A glutamate near the start of a helix marked one end of the binding site on the target, an Actinomycetes sequence annotated as an aldehyde dehydrogenase and possibly one domain of it. The binder was a 123-residue nanobody. All structures and binding outcomes were computational predictions, and none was measured.

Target sequence: MLMADHIVETTVPVTGVETEQDVVKCLQSLYDEFARLGLGQATFEITDEHTVLYIKHKDSIEPDLEAVDHALRAAGDYSIANT

Starting nanobody: QVQLQESGGGLVQAGGSLRLSCTTSGLTLSRYVMSWFRQAPGEEREFVGAIGSRDGSTDYADSVKGRFTISRDNAKNTFYLQMNSLKTEDTAVYYCAATGRRGGRLELKFKYWGQGTQVTVSS

Computed backbone of the complex, before any changes:
Amino acid sequence: MLMADHIVETTVPVTGVETEQDVVKCLQSLYDEFARLGLGQATFEITDEHTVLYIKHKDSIEPDLEAVDHALRAAGDYSIANT
Amino acid sequence: QVQLQESGGGLVQAGGSLRLSCTTSGLTLSRYVMSWFRQAPGEEREFVGAIGSRDGSTDYADSVKGRFTISRDNAKNTFYLQMNSLKTEDTAVYYCAATGRRGGRLELKFKYWGQGTQVTVSS
Repeated sequence: MLMADHIVETTVPVTGVETEQDVVKCLQSLYDEFARLGLGQATFEITDEHTVLYIKHKDSIEPDLEAVDHALRAAGDYSIANT
Repeated sequence: QVQLQESGGGLVQAGGSLRLSCTTSGLTLSRYVMSWFRQAPGEEREFVGAIGSRDGSTDYADSVKGRFTISRDNAKNTFYLQMNSLKTEDTAVYYCAATGRRGGRLELKFKYWGQGTQVTVSS
């Protein structure tokens, strides 16, 4: 049975993104990169403890997290968290 | 349908001041993160500043901090950029933008843009 491509969501904790204004700066930078990387949609969720970037993409495409991290760092003092 | 329209641009001498307005329809300002961007000829569009939807806190690009002030009047559905101590490098087309939410997340595809207003700063 053949299945059509489906959209999955990769969860990426981020550092430095604390306010809605931070999100706007990140989204602008990611918008430019997502078109180039073949990724669909970026969204942010801000909580009291951390901020998470959600990346929607086809399951056939692996997100290039180095490029995502570069786009965050280009938008300001922002980066992928964890390491 | 959401519409954003900038106004108030024009020619101003360096050191002068100008106030831009973004009149909105089809949205409630307090539910959107409102922002200003600008684009000079031959350059990429750059962030100028934004005002948060909930607490009205502001953030600005380093190049405009202390000179530009963002505000809003929710009753008039109007979003403002007060520009003081203008420099020739502030010359650009200025755009207002609105970023909304889906379920508590800010999504890239909900960003709305105005048509832009030209600001020219002469020496």

Numbering is sequential along each chain, with no antibody scheme. The site combined a target helix, E20 to D32, with a neighbouring strand, Q41 to I46. In the starting model, CDR2 met target E20 and Q21, framework residues covered the middle of the helix, and CDR3 paired with the strand.

## Round 1: positions 51 and 54

I51->P + R54->L was predicted to be severely damaging. These CDR2 residues had only grazed target Q21 and E20, respectively, yet the variant yielded no reliable complex. Proline may have distorted the loop, although its effect was not separated from the loss of arginine.

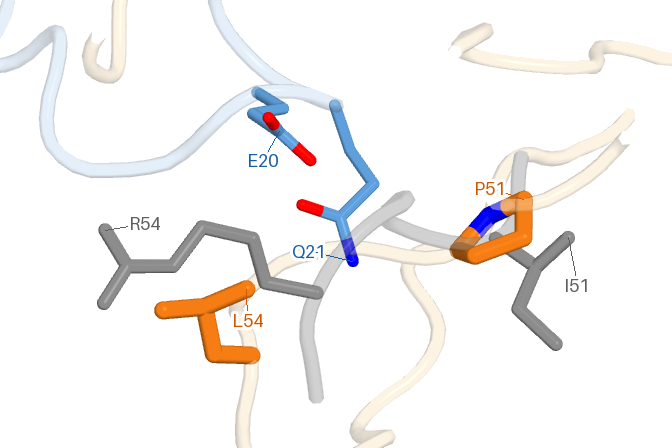
I51->P + R54->L overlaid on the earlier pose near target E20 and Q21, with old side chains gray, new ones orange and target residues blue. Dashes in these pictures mark polar contacts in a single prediction; the discussion ignores those that don't recur across predictions.

## Round 2: positions 105 and 111

With R105->N + K111->H, computed binding went down sharply. In CDR3, R105 had formed a salt bridge with target E9 and lain against T43, F44 and Y54, while K111 hardly reached the helix. No dependable pose emerged, plausibly because asparagine lacks arginine's length and charge.

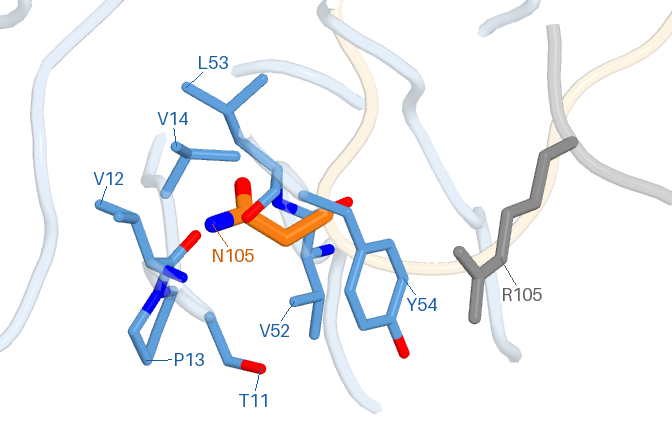
R105->N overlaid on the earlier pose, with target residues including V52, L53 and Y54.

## Round 3: positions 53 and 106

Predicted affinity fell steeply with S53->N + L106->Q. Binder S53 had hydrogen-bonded to target E20, and L106 had contacted E20 and V23 while pairing its backbone with F44. The variant could not be placed with confidence. Polar glutamine may have been a poor partner for the valine.

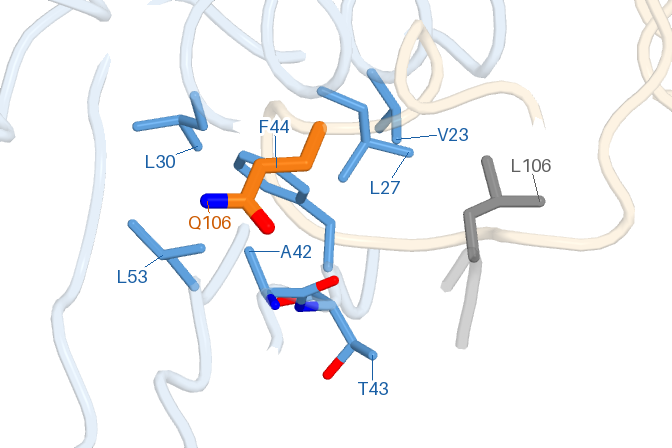
L106->Q overlaid on the earlier pose, with target residues including V23, L27 and F44.

## Round 4: position 111

K111->M was predicted to be advantageous and gave a new best design. The lysine had only brushed target V24 and Q28, whereas methionine settled against L27 and Q28. A flexible, uncharged chain probably suited this partly hydrophobic helix face. Binder T99 also gained contact with target V24, and K109 a backbone hydrogen bond to Q41.

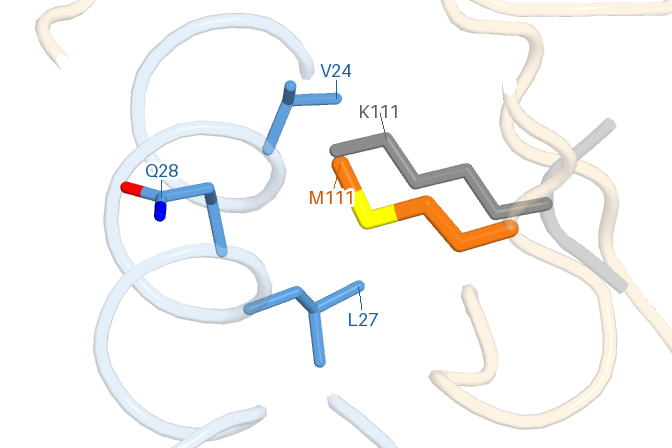
K111->M beside target V24, L27 and Q28.

## Round 5: positions 52 and 101

The modelled interaction got stronger with G52->S + R101->K, and both mutations were kept. Serine added a hydrogen bond to target E20 where glycine had made little contact. In CDR3, lysine preserved the salt bridge to the same glutamate, and binder R54 now touched it too. The added hydroxyl was a plausible source of the gain, but was not tested alone.

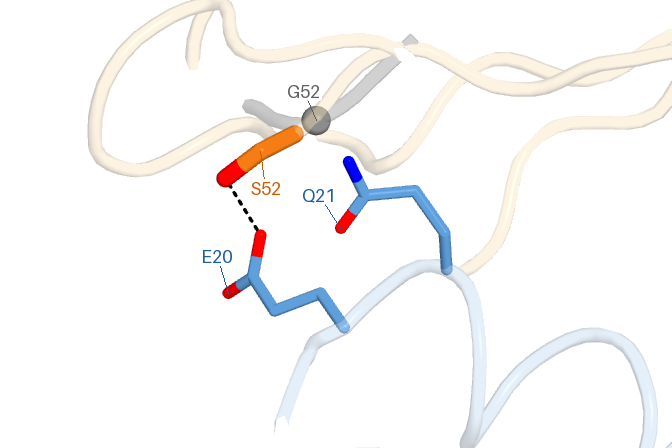
G52->S beside target E20 and Q21.

## Round 6: positions 50 and 57

A50->I + S57->Y lowered computed binding greatly. Isoleucine extended beyond target Q21 to E20 and V24, but tyrosine lost the serine's hydrogen bonds to Q21. Despite new Q21 contacts from binder F47 and D59, V33 left the helix and S53 lost its backbone bond to E20. The added bulk may have disturbed a close fit.

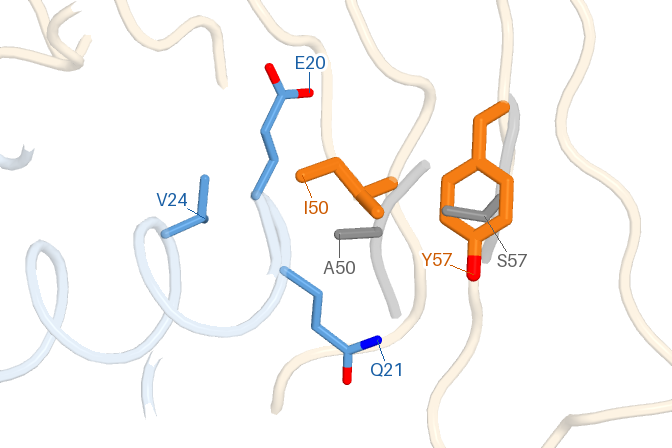
A50->I + S57->Y with target E20, Q21 and V24.

## Round 7: positions 105 and 108

R105->S + L108->D was predicted to be very damaging. Binder R105 had spanned the target strand and reached E9, while L108 had rested on L27, Y31 and A42 and bonded to the strand through its backbone. No credible pose remained. Shortening the arginine and putting a charge on a hydrophobic patch could each have contributed.

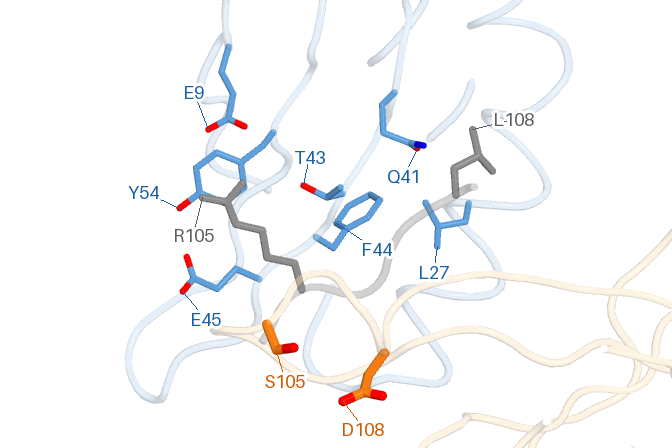
R105->S + L108->D overlaid on the earlier pose, with target residues including E9, L27 and F44.

## Round 8: positions 53 and 58

Predicted affinity fell with S53->Q + T58->Y. Glutamine kept the backbone hydrogen bond to target E20 but not the side-chain one, and binder R54 lost its E20 contact. Position 58 stayed marginal to target Q21. These small changes did not establish which mutation was responsible.

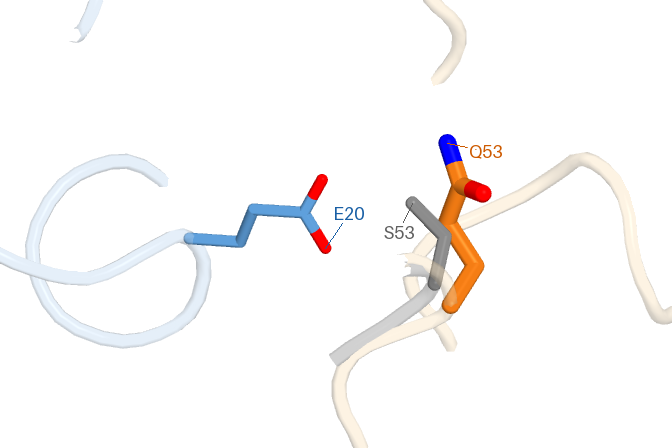
S53->Q beside target E20.

## Round 9: position 105

R105->I made the modelled interaction much weaker. Isoleucine still touched target T43 and E45 but lost F44, Y54 and the salt bridge to E9. The backbone bonds from binder L108 and K109 to target Q41 also disappeared. This single mutation suggested that the acid-flanked strand favored a long, positive side chain, consistent with rounds 2 and 7.

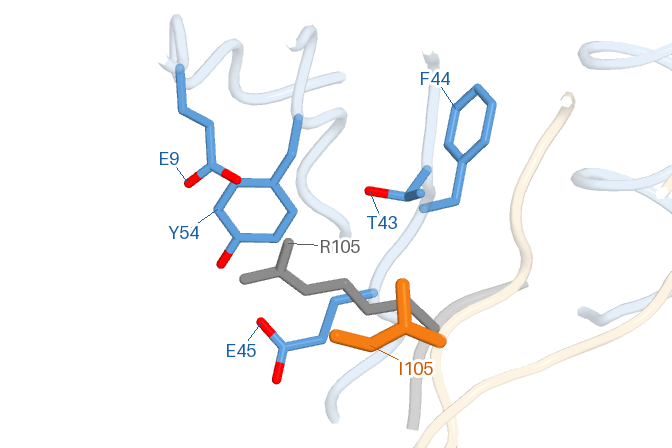
R105->I with target E9, T43, F44, E45 and Y54.

## Round 10: positions 33 and 53

Computed binding dropped heavily with V33->P + S53->R. V33 in CDR1 had lain against target E20 and V24, and S53 had bonded to E20. No trustworthy complex was obtained. Proline, which lacks a backbone NH, may have disrupted the local fold, but the two mutations were not separated.

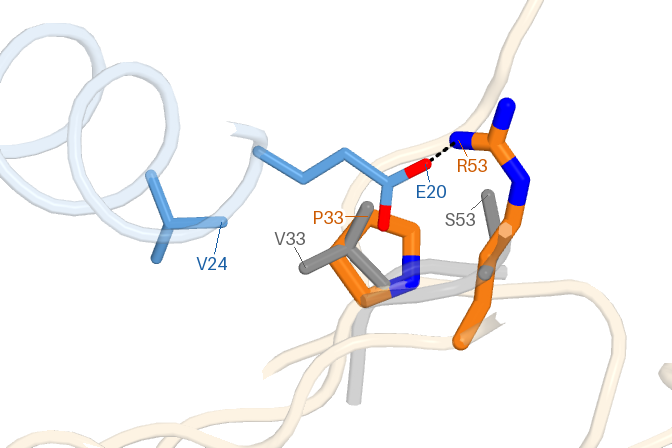
V33->P + S53->R overlaid on the earlier pose near target E20 and V24.

## Round 11: positions 100 and 104

Predicted affinity rose with G100->L + G104->N, and this CDR3 pair was carried forward. Neither glycine nor leucine at 100 contacted the target steadily. G104 had skimmed the strand, whereas N104 bonded to the backbone of target I46 through both its own backbone and its side chain. Binder R105 exchanged its salt bridge with target E9 for one with E45 and left F44. Longer strand pairing offered a likely explanation, though L100 may have helped shape the loop.

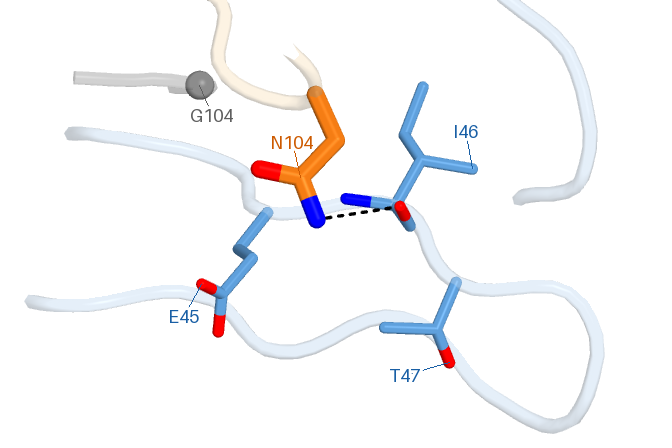
G104->N beside target E45, I46 and T47.

## Round 12: position 57

S57->R was predicted to be tolerated, with no clear gain, and was not kept. The backbone hydrogen bond to target Q21 persisted, suggesting that serine itself was not required. Binder S52 lost its bond to target E20, while N104 and L108 gained contacts with I46 and F34, respectively.

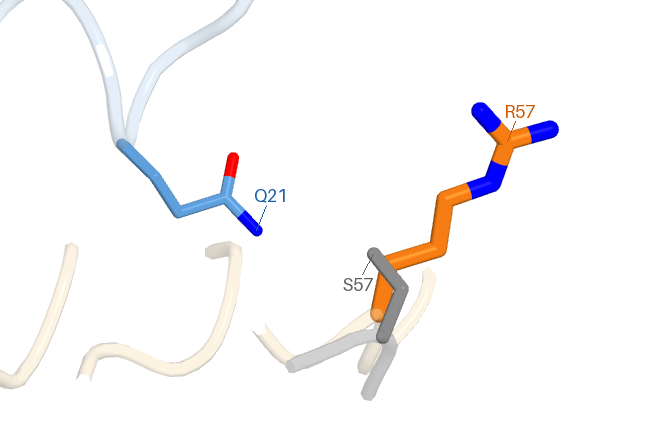
S57->R beside target Q21.

## Round 13: positions 52 and 59

The modelled interaction weakened greatly with S52->I + D59->V. Isoleucine touched target E20 without hydrogen bonding. Valine removed a possible repulsion from target D22 but also the salt bridge to K25, and binder A50 and S57 lost their hold on Q21. Hydrophobic contact apparently could not replace the polar pairing here.

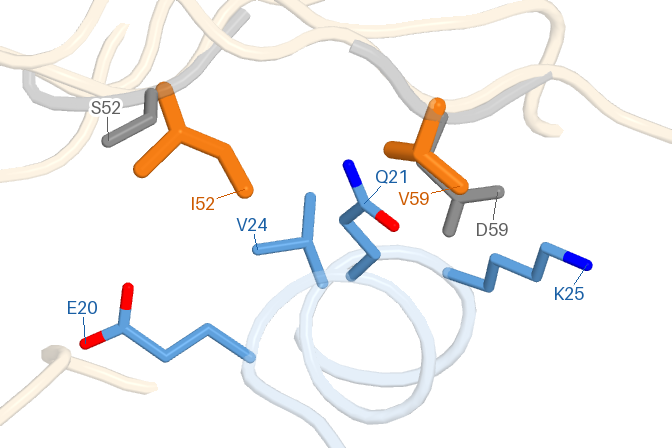
S52->I + D59->V with target E20, Q21, V24 and K25, the old binder overlaid on the new pose.

## Round 14: positions 101 and 111

K101->R + M111->K, which restored two starting residues, was predicted to be strongly damaging. Arginine retained the salt bridge to target E20. Lysine traded methionine's contact with target L27 for a hydrogen bond to Q28, and binder N104 lost its side-chain bond to I46. Round 4 pointed to the loss of methionine as at least part of the cause.

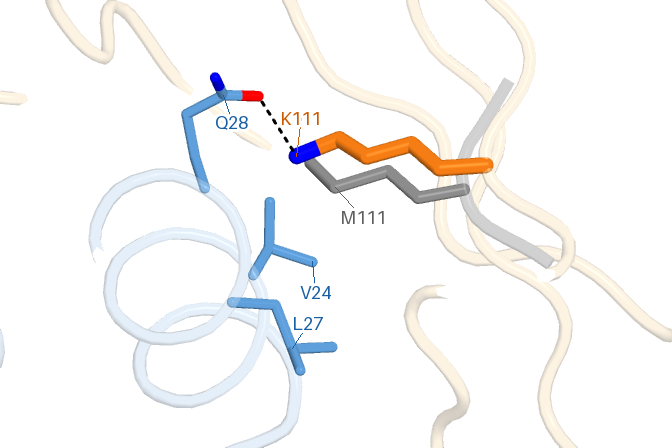
M111->K beside target V24, L27 and Q28.

## Round 15: positions 53 and 99

S53->K + T99->L left computed binding about level and was not adopted. In CDR3, leucine contacted target V24 and L27 more fully than threonine had. Lysine kept only the backbone bond to target E20, binder R54 gained one, and N104 lost its side-chain bond to I46. Gains and losses may have cancelled.

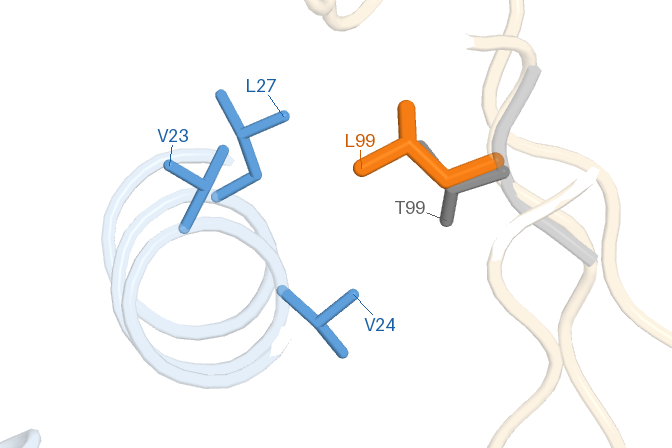
T99->L beside target V23, V24 and L27.

## Round 16: position 53

With S53->T, predicted affinity was essentially unchanged, and serine stayed. Threonine, which also carries a hydroxyl, reproduced both hydrogen bonds to target E20. Its additional contact with that residue brought no evident benefit.

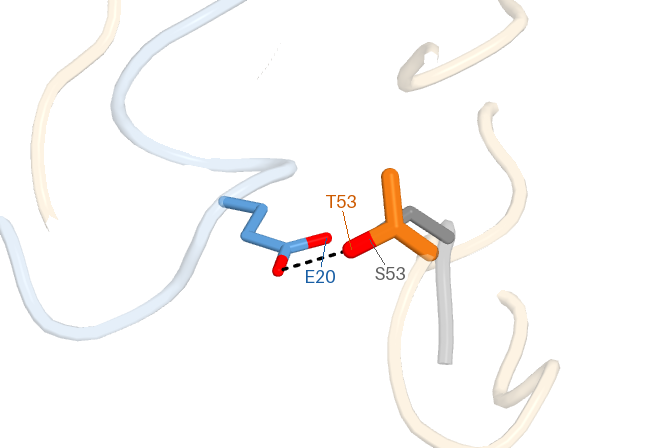
S53->T beside target E20.

## Round 17: position 53

S53->A was predicted to be tolerated and did not displace the best design so far. Alanine lost the side-chain bond to target E20 but retained the backbone bond, and binder R54 added another. The hydroxyl therefore appeared dispensable, so its loss alone was unlikely to explain the earlier declines involving this position.

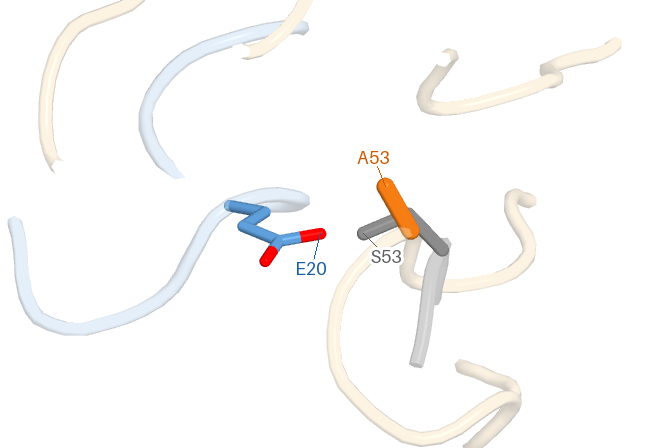
S53->A beside target E20.

## Round 18: position 106

L106->R sent computed binding far down. Leucine had contacted target V23 and paired its backbone with F44, whereas arginine lost both interactions and scarcely reached F44. Binder N104 also lost its side-chain bond to target I46, and R45 its contact with Q28. As with glutamine in round 3, a polar group seemed ill suited to the hydrophobic surface between helix and strand.

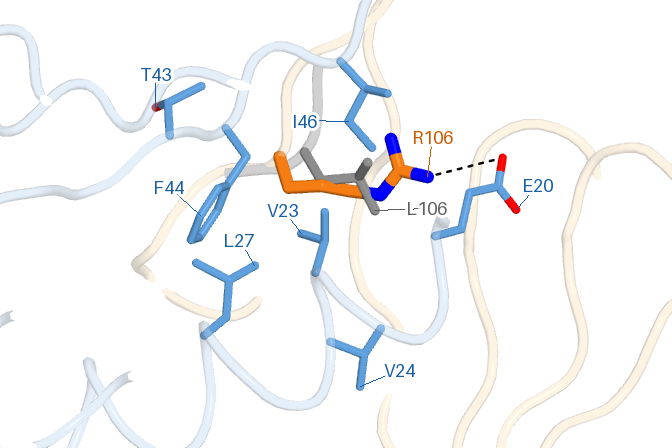
L106->R with target residues including V23, L27, F44 and I46.

## Final design and target preferences

The best design came from round 11 and carried G52->S + G100->L + R101->K + G104->N + K111->M. Its predicted binding was far stronger than that of the starting nanobody, and its interface was modelled with confidence.

Final sequence: QVQLQESGGGLVQAGGSLRLSCTTSGLTLSRYVMSWFRQAPGEEREFVGAISSRDGSTDYADSVKGRFTISRDNAKNTFYLQMNSLKTEDTAVYYCAATLKRGNRLELKFMYWGQGTQVTVSS

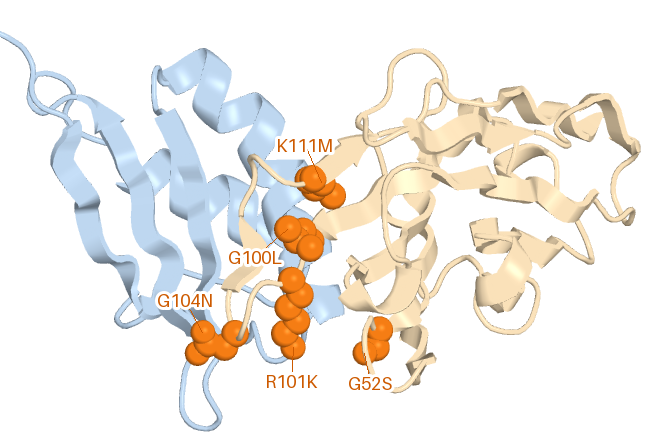
The final complex, with the target pale blue, the binder pale orange and side chains that differ from the start as orange spheres.

The predictions favored a CDR3 that paired with the target strand, through N104 with I46, L106 with F44 and L108 with A42. They favored hydrophobic side chains at binder 106, 108 and 111, covering target V23, L27 and Y31, and arginine at 105, facing E9 or E45. Single mutations supported the choices at 105, 106 and 111 most directly.

At the polar end of the helix, the favored arrangement placed binder S52 and K101 against target E20, and D59 against K25, although these were changed only in pairs. Positions 53 and 57 bonded through their backbones and accepted some other side chains without predicted gain.

The predictions argued against shortening and neutralizing R105, and against charged residues on the hydrophobic patch. With less certainty, they also disfavored proline at 33 or 51, added bulk at 50 and 57 together, and hydrophobic replacements for the polar residues at 52 and 59.